Biochemist: The site on this target, the ribonuclease VapC, mixes greasy side chains with glutamates on a largely helical surface. How does a nanobody cover the nonpolar parts without burying those charges unpaired?

The target sequence is: MGRSEVGLPRFFVDSSVILNLMSADASRAGSAEALIARRPVISVQVLNEVAHVCRDELRMTWSEVGQFLDEVKALCDVVPMTMEAHDLARRIADWHGLSFCDASVAATATIEGCRSLYTEGVHGLILEESLTFRDPFA

The starting nanobody is: QVQLVESGGGLVRPGGSLRLSCAASGSTSTFYLMGWYRQAPGKQRELVARISGESFAIYADSVKGRFTISRDNAKNAVYLQMNSLKPEDTAVYYCNAGPGFITIDSYWGQGTQVTVSS

A model of the two together, with the target as the first chain:
Amino acid sequence: MGRSEVGLPRFFVDSSVILNLMSADASRAGSAEALIARRPVISVQVLNEVAHVCRDELRMTWSEVGQFLDEVKALCDVVPMTMEAHDLARRIADWHGLSFCDASVAATATIEGCRSLYTEGVHGLILEESLTFRDPFA
Amino acid sequence: QVQLVESGGGLVRPGGSLRLSCAASGSTSTFYLMGWYRQAPGKQRELVARISGESFAIYADSVKGRFTISRDNAKNAVYLQMNSLKPEDTAVYYCNAGPGFITIDSYWGQGTQVTVSS
């Protein structure tokens, strides 16, 4: 049972949503905050992608990255990346034309039983007849 | 009882400079997040600059290159150096401080007026 709350469908957010918690645009930060407050599912892959961006693009120190990720981990339902998710990701990437990284996030969301995947830049795509992509910033 | 007190606002001509200061009192520890927001009449409050942790700073596009945020953890204070001021920078500037990167549980100052006009 991978569900977070009785009576509410599980949903997944990717690294784009997490990074927008630090956006200078109040509307984008507010939208990300509203999603995080509902305790979304994220994977260790999402945490790794956020760490990479925070360190290598935003030039945060490792102490600052650790502080941010600890706050994110406290607010989310964090799941591992599995071999099953990896295998499904390769099929999703092939069949739907997604990058492998995007397919990996979608695969984990599918395995965890999520009905929605929130991500910047993709809205309305439906994978595996069950997972809908939603852009919370559009 | 955390209190944030802004100072340094005033009237300045276009192209001039001001330095805003905000001191936090009533806290037993330094704030991880400190920053400046502004609100002009009839507009929504917007982020100007924010400094988190040791030195991570974010600026609104409209002020990049002109404004510099800094902090002094020993004084539990944050500063905003505003150079090359323009009339569109006219607003009430608010200090903001909180315990972490996610700003849901943060504190606000009462604001200080900055007016840029000839």

Structural biologist: We can only answer from predictions. The structures and the effects on binding all come from computer modelling, not measurement. Numbering runs sequentially along each chain, without an antibody scheme.

At the start, F101 in the nanobody's CDR3 lies against the target's M22, M60, E64, Q67 and F68, while its neighbor I102 meets the target's L21, E71 and L75. In CDR2, F56 covers the target's L58 and M60, I58 rests on the target's M22 and A24, and E54 and S55 hydrogen-bond to the target's E64. Each candidate is compared with the reference, the best design up to that point.

Biochemist: What does E54S do in CDR2?

Structural biologist: It is predicted to be very damaging. E54 sits near a like charge, the target's E64, but it also makes a backbone hydrogen bond to that residue and a hydrogen bond to the target's T61. With serine, the complex cannot be placed reliably. Perhaps the shorter side chain gives up more in polar contact than it saves in repulsion.

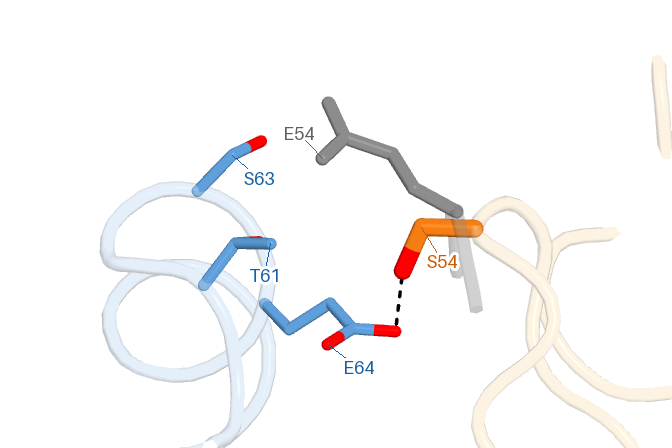
E54S near the target's T61, S63 and E64, with the old side chain gray, the new one orange and target residues blue. Only one of the repeated predictions is pictured each time, with dashes for its possible hydrogen bonds; the text goes by what most predictions agree on, which may be fewer bonds.

Biochemist: And F101I, in CDR3?

Structural biologist: That candidate is predicted to bind worse. The phenylalanine spreads across the target's M22, M60, E64, Q67 and F68, and its backbone bonds to the target's E71. Isoleucine leaves the binding arrangement uncertain. It is still hydrophobic, so the ring's size and flat shape probably matter.

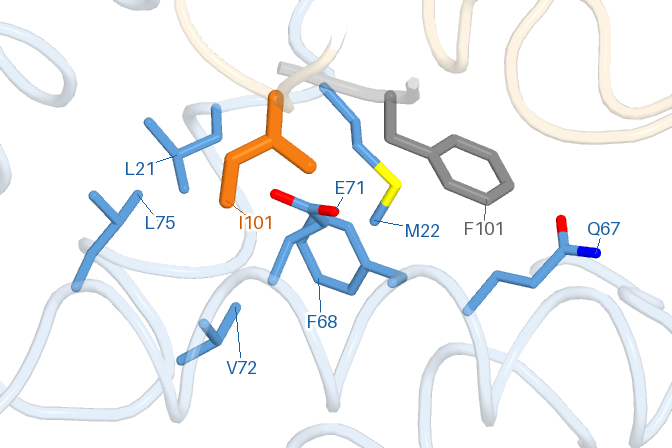
F101I with the target's L21, M22, Q67, F68, E71, V72 and L75.

Biochemist: What about I102N, next door?

Structural biologist: It is expected to hurt badly. Isoleucine sits against the target's L21, E71 and L75, whereas the asparagine version has no dependable docking. An amide between leucines would plausibly shed water without finding replacement hydrogen bonds.

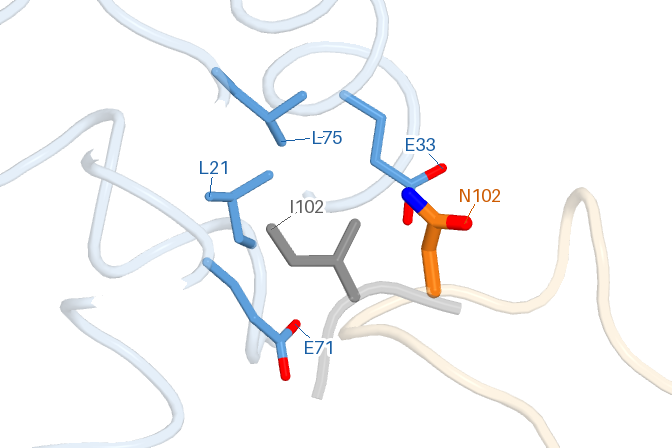
I102N laid onto the earlier design's pose, near the target's L21, E33, E71 and L75.

Biochemist: How does S52W fare in CDR2?

Structural biologist: This edit is computed to be favorable. Serine only grazes the target's E64. Tryptophan lies against the target's E64, Q67 and F68 and hydrogen-bonds to the E64 backbone, while the nanobody's F56 picks up contact with the target's M22. The indole seems to fill unused space, offering both a broad nonpolar face and a hydrogen-bond donor. The S52W design becomes the reference.

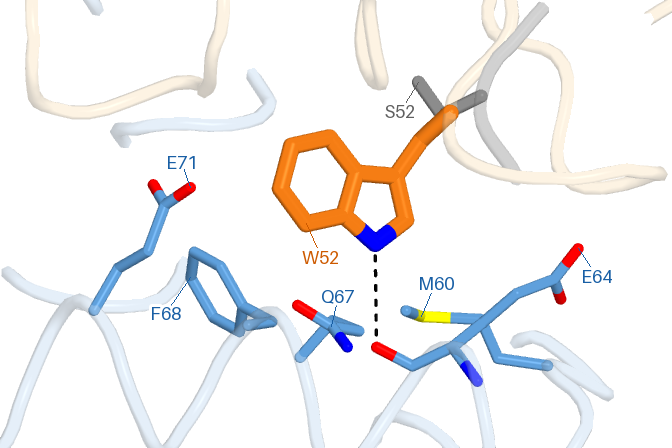
S52W with the target's M60, E64, Q67, F68 and E71.

Biochemist: Then what happens with W52Q?

Structural biologist: Predicted binding is much worse. Glutamine merely brushes the target's E64, losing the hydrogen bond and the packing against the target's Q67 and F68. It can donate hydrogen bonds too, so that ability alone apparently cannot replace the large ring. Tryptophan stays.

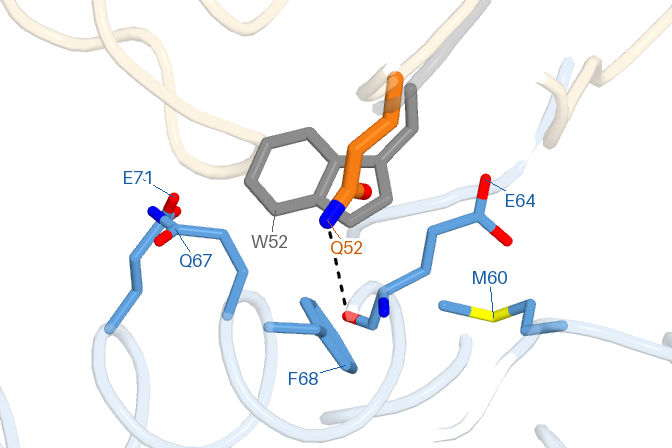
W52Q with the target's M60, E64, Q67, F68 and E71.

Biochemist: What does tryptophan do in CDR3, as I102W?

Structural biologist: There it is predicted to be highly harmful. In this reference, I102 nestles among the target's L21, I36, E71, V72 and L75. With tryptophan, no clear binding mode emerges. A spot that accommodates isoleucine may be too tight for a rigid double ring.

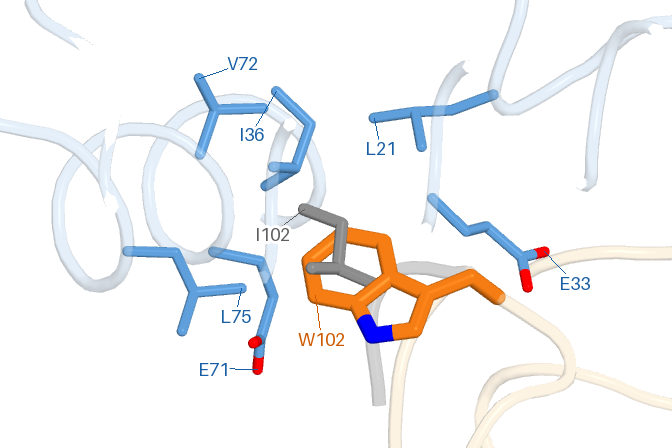
I102W with the target's L21, E33, I36, E71, V72 and L75.

Biochemist: And G100I, in the same loop?

Structural biologist: It is predicted to be tolerated, with no real gain. Glycine hardly reaches the target's E71, while isoleucine contacts both E71 and the target's F68. The nanobody also shifts. Its Y32 gains the target's F68 and a hydrogen bond to the target's E64 backbone. Its F101 gains the target's E33 but loses the target's M22 and F68, along with the backbone bond to E71. Gains and losses appear to cancel, and the reference keeps glycine.

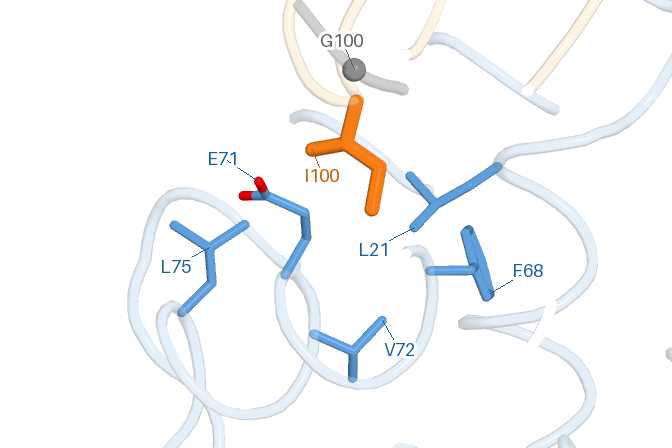
G100I with the target's L21, F68, E71, V72 and L75.

Biochemist: F56Y adds a hydroxyl in CDR2. What follows?

Structural biologist: The edit is computed to be unfavorable. Phenylalanine contacts the target's M22, L58 and M60, with a backbone bond to the target's E64. Tyrosine keeps only L58 and M60. Over in CDR3, F101 loses the target's M22 and I102 loses the target's L75. The hydroxyl may fit this greasy patch poorly enough to unsettle both loops.

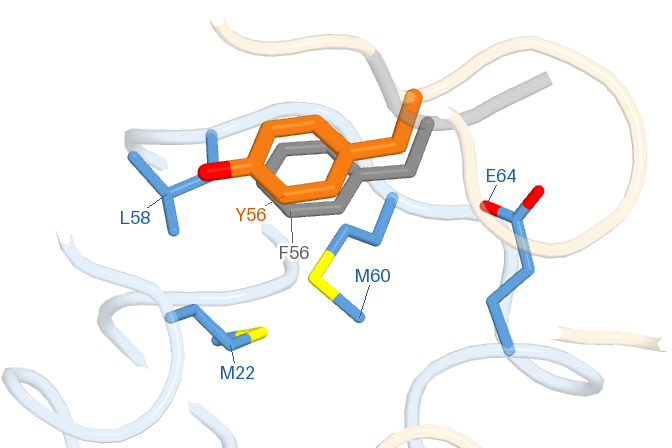
F56Y with the target's M22, L58, M60 and E64.

Biochemist: What about F56R?

Structural biologist: Arginine is expected to hurt severely. The ring's contacts with the target's M22, L58 and M60 give way to a complex with no trustworthy geometry. The target's E64 is nearby, but the surface this side chain has to cover is nonpolar, which likely makes a charge costly.

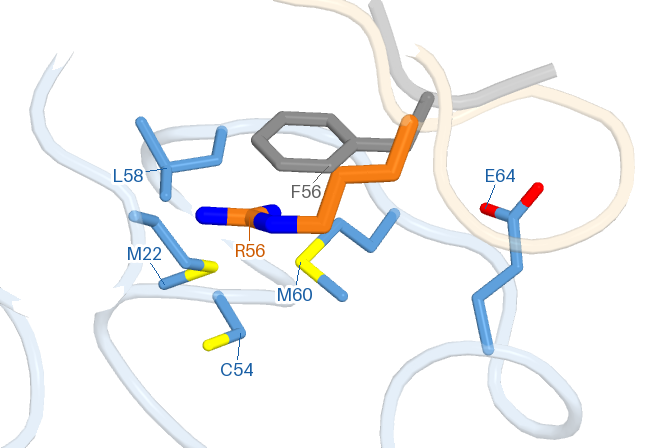
F56R laid onto the earlier design's pose, near the target's M22, C54, L58, M60 and E64.

Biochemist: How does I58P do, further along CDR2?

Structural biologist: It is predicted to bind worse. Isoleucine rests on the target's M22 and A24, whereas proline keeps only a faint touch on M22. Proline has less reach and no backbone NH, so both lost packing and a disturbed backbone could contribute.

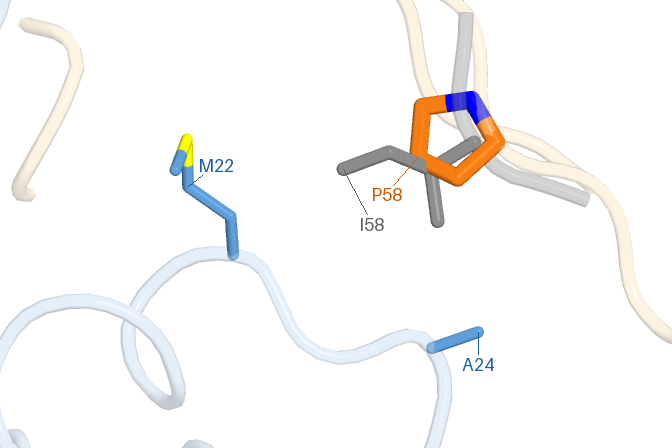
I58P with the target's M22 and A24.

Biochemist: Back in CDR3, what is the result of I102E?

Structural biologist: It is computed to be strongly unfavorable. Isoleucine's fit among the target's L21, I36, V72 and L75 is replaced by an unresolved binding mode. Glutamate would bring a charge into those nonpolar surroundings, close to the target's own E71, so desolvation and repulsion are both plausible costs.

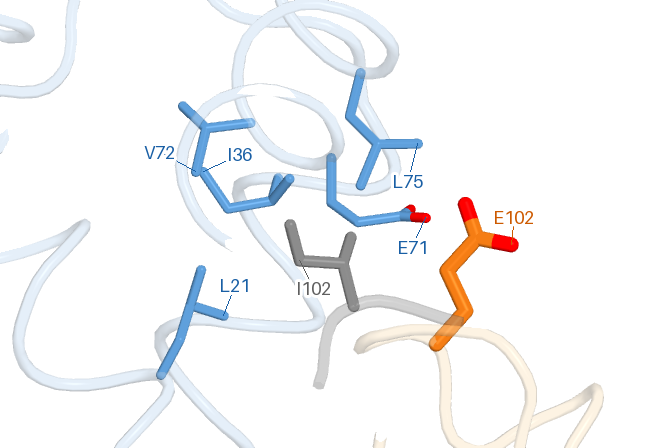
I102E with the target's L21, I36, E71, V72 and L75.

Biochemist: And T103S, which removes a methyl group?

Structural biologist: That is predicted to be helpful. Threonine has no persistent contact with the target, and serine just reaches the target's E33. So light a touch does not explain the gain, though an unbranched side chain might let CDR3 settle more easily. The reference is now S52W/T103S.

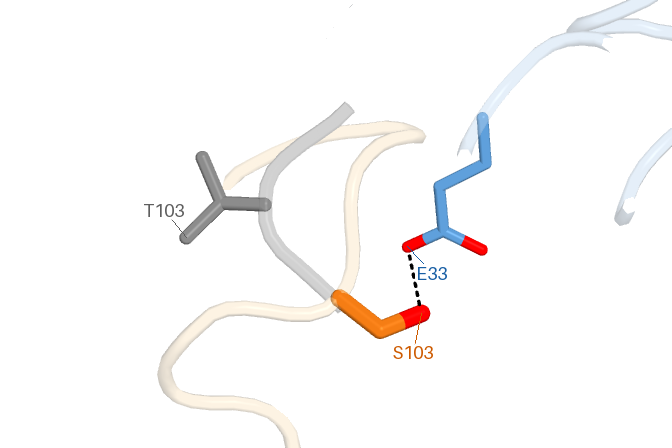
T103S with the target's E33.

Biochemist: What comes of I104A, one position on?

Structural biologist: It is predicted to be advantageous. Isoleucine makes no lasting target contact, and alanine only skims the target's E33, but other contacts rearrange. The nanobody's Y32 gains a hydrogen bond to the target's E64 backbone, and its F101 gains packing against the target's E71. Its W52 picks up the target's M22 while giving up its bond and packing with E64, and its R50 loses a bond to the target's S23 backbone. The benefit is probably indirect, through how the loops sit. S52W/T103S/I104A becomes the reference.

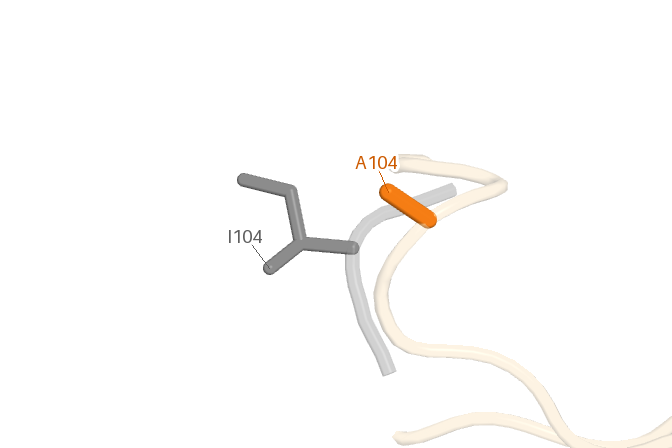
I104A, with no target residue close enough to be drawn.

Biochemist: What does G53R do in CDR2?

Structural biologist: It is predicted to be severely damaging. Glycine makes only marginal contact with the target's E64. Arginine might in principle pair with that acid, yet the complex no longer takes a reliable shape. There may be too little room, or the loop may need glycine's backbone freedom.

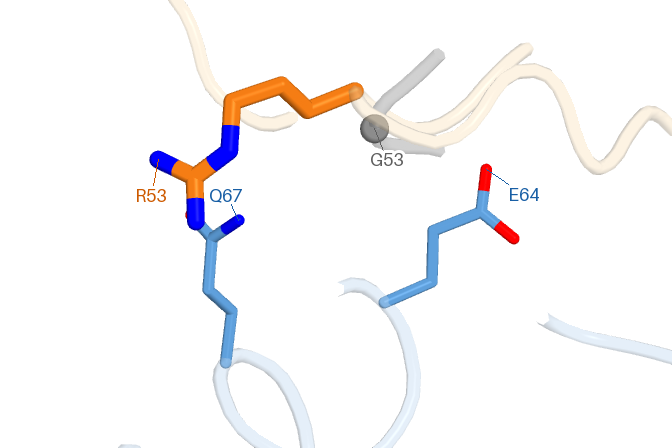
G53R laid onto the earlier design's pose, near the target's E64 and Q67.

Biochemist: And I102L, exchanging one isomer for another?

Structural biologist: The exchange is predicted to be harmless, leaving things about level. I102 now lies against the target's E33 and L75, with a backbone bond to the target's E71, and leucine reproduces all of that. Size and nonpolar character seem to count for more than where the chain branches. The reference retains isoleucine.

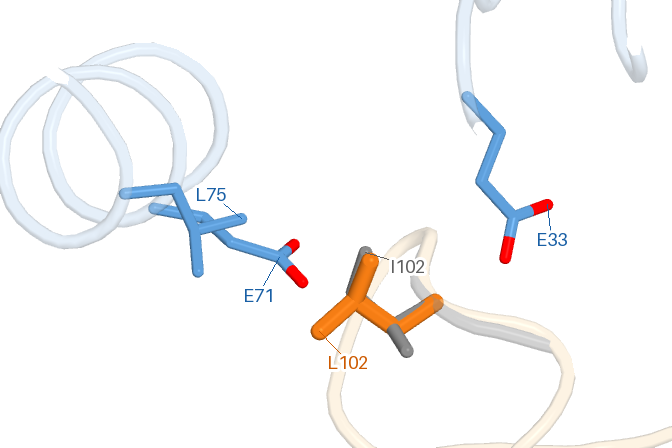
I102L with the target's E33, E71 and L75.

Biochemist: How does F56R fare on the present reference?

Structural biologist: Again, the candidate is predicted to bind far worse. Phenylalanine here covers the target's L58 and M60 and keeps its backbone bond to the target's E64, while arginine leaves the docking in doubt. The same result on another background supports a local preference for a nonpolar side chain.

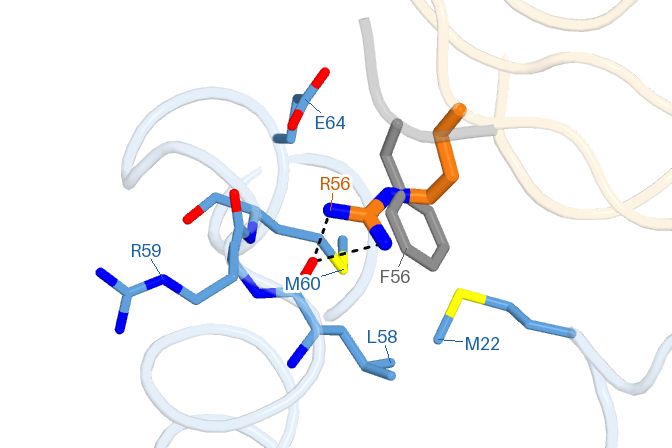
F56R with the target's M22, L58, R59, M60 and E64.

Biochemist: What about I102T?

Structural biologist: It is expected to hurt a great deal. Threonine keeps contact with the target's E33 but loses the target's L75 and the backbone bond to the target's E71. In CDR2, E54 also loses its backbone bond to the target's E64. Threonine branches like isoleucine but is shorter and polar, so it presumably cannot hold the loop against L75.

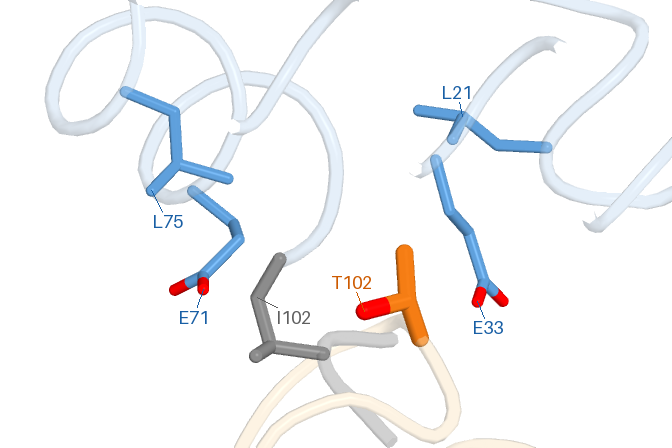
I102T with the target's L21, E33, E71 and L75.

Biochemist: Which design comes out best overall?

Structural biologist: S52W/T103S/I104A, which is predicted to bind far better than the start and has a confidently modelled interface.

Its sequence is: QVQLVESGGGLVRPGGSLRLSCAASGSTSTFYLMGWYRQAPGKQRELVARIWGESFAIYADSVKGRFTISRDNAKNAVYLQMNSLKPEDTAVYYCNAGPGFISADSYWGQGTQVTVSS

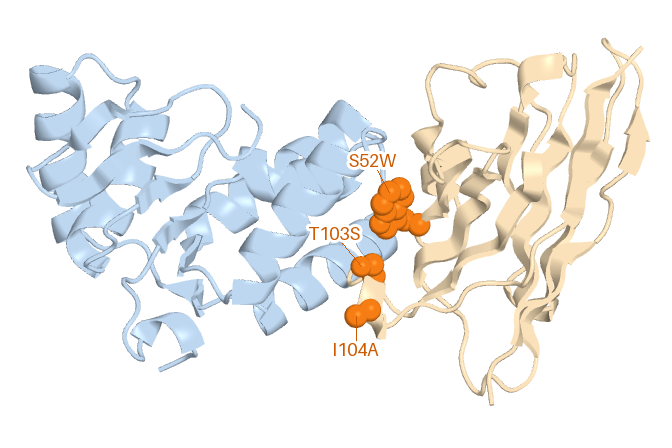
The whole final complex, with the target pale blue, the nanobody pale orange and the side chains that differ from the start as orange spheres.

Biochemist: So what does this target want from a binder?

Structural biologist: The predictions favor nonpolar side chains on the greasy patches, with hydrogen bonds, many from the backbone, meeting the glutamates. In CDR3, they favor an aromatic ring at 101, where phenylalanine ends up among the target's L21, I36, F68, E71, V72 and L75. Position 102 suits isoleucine or leucine against the target's L75, and both positions bond through their backbones to the target's E71. Small residues are preferred just beyond: alanine at 104, and serine at 103, which in the final model hydrogen-bonds to the target's E33.

In CDR2, they favor tryptophan at 52, finally resting on the target's M22, phenylalanine at 56 over the target's L58 and M60, and isoleucine at 58 against the target's A24. Glycine at 53 and glutamate at 54 are worth keeping. The nanobody's E54, S55 and F56 all hydrogen-bond to the target's E64, as does Y32 from CDR1.

The predictions argue against polar, charged or oversized residues at 102, a hydroxyl or positive charge at 56, arginine at 53 and proline at 58. They also disfavor shrinking the side chains at 52, 54 and 101. Nearby glutamates are not reason enough to add positive charge: on this site, fit to the nonpolar surface appears to matter more.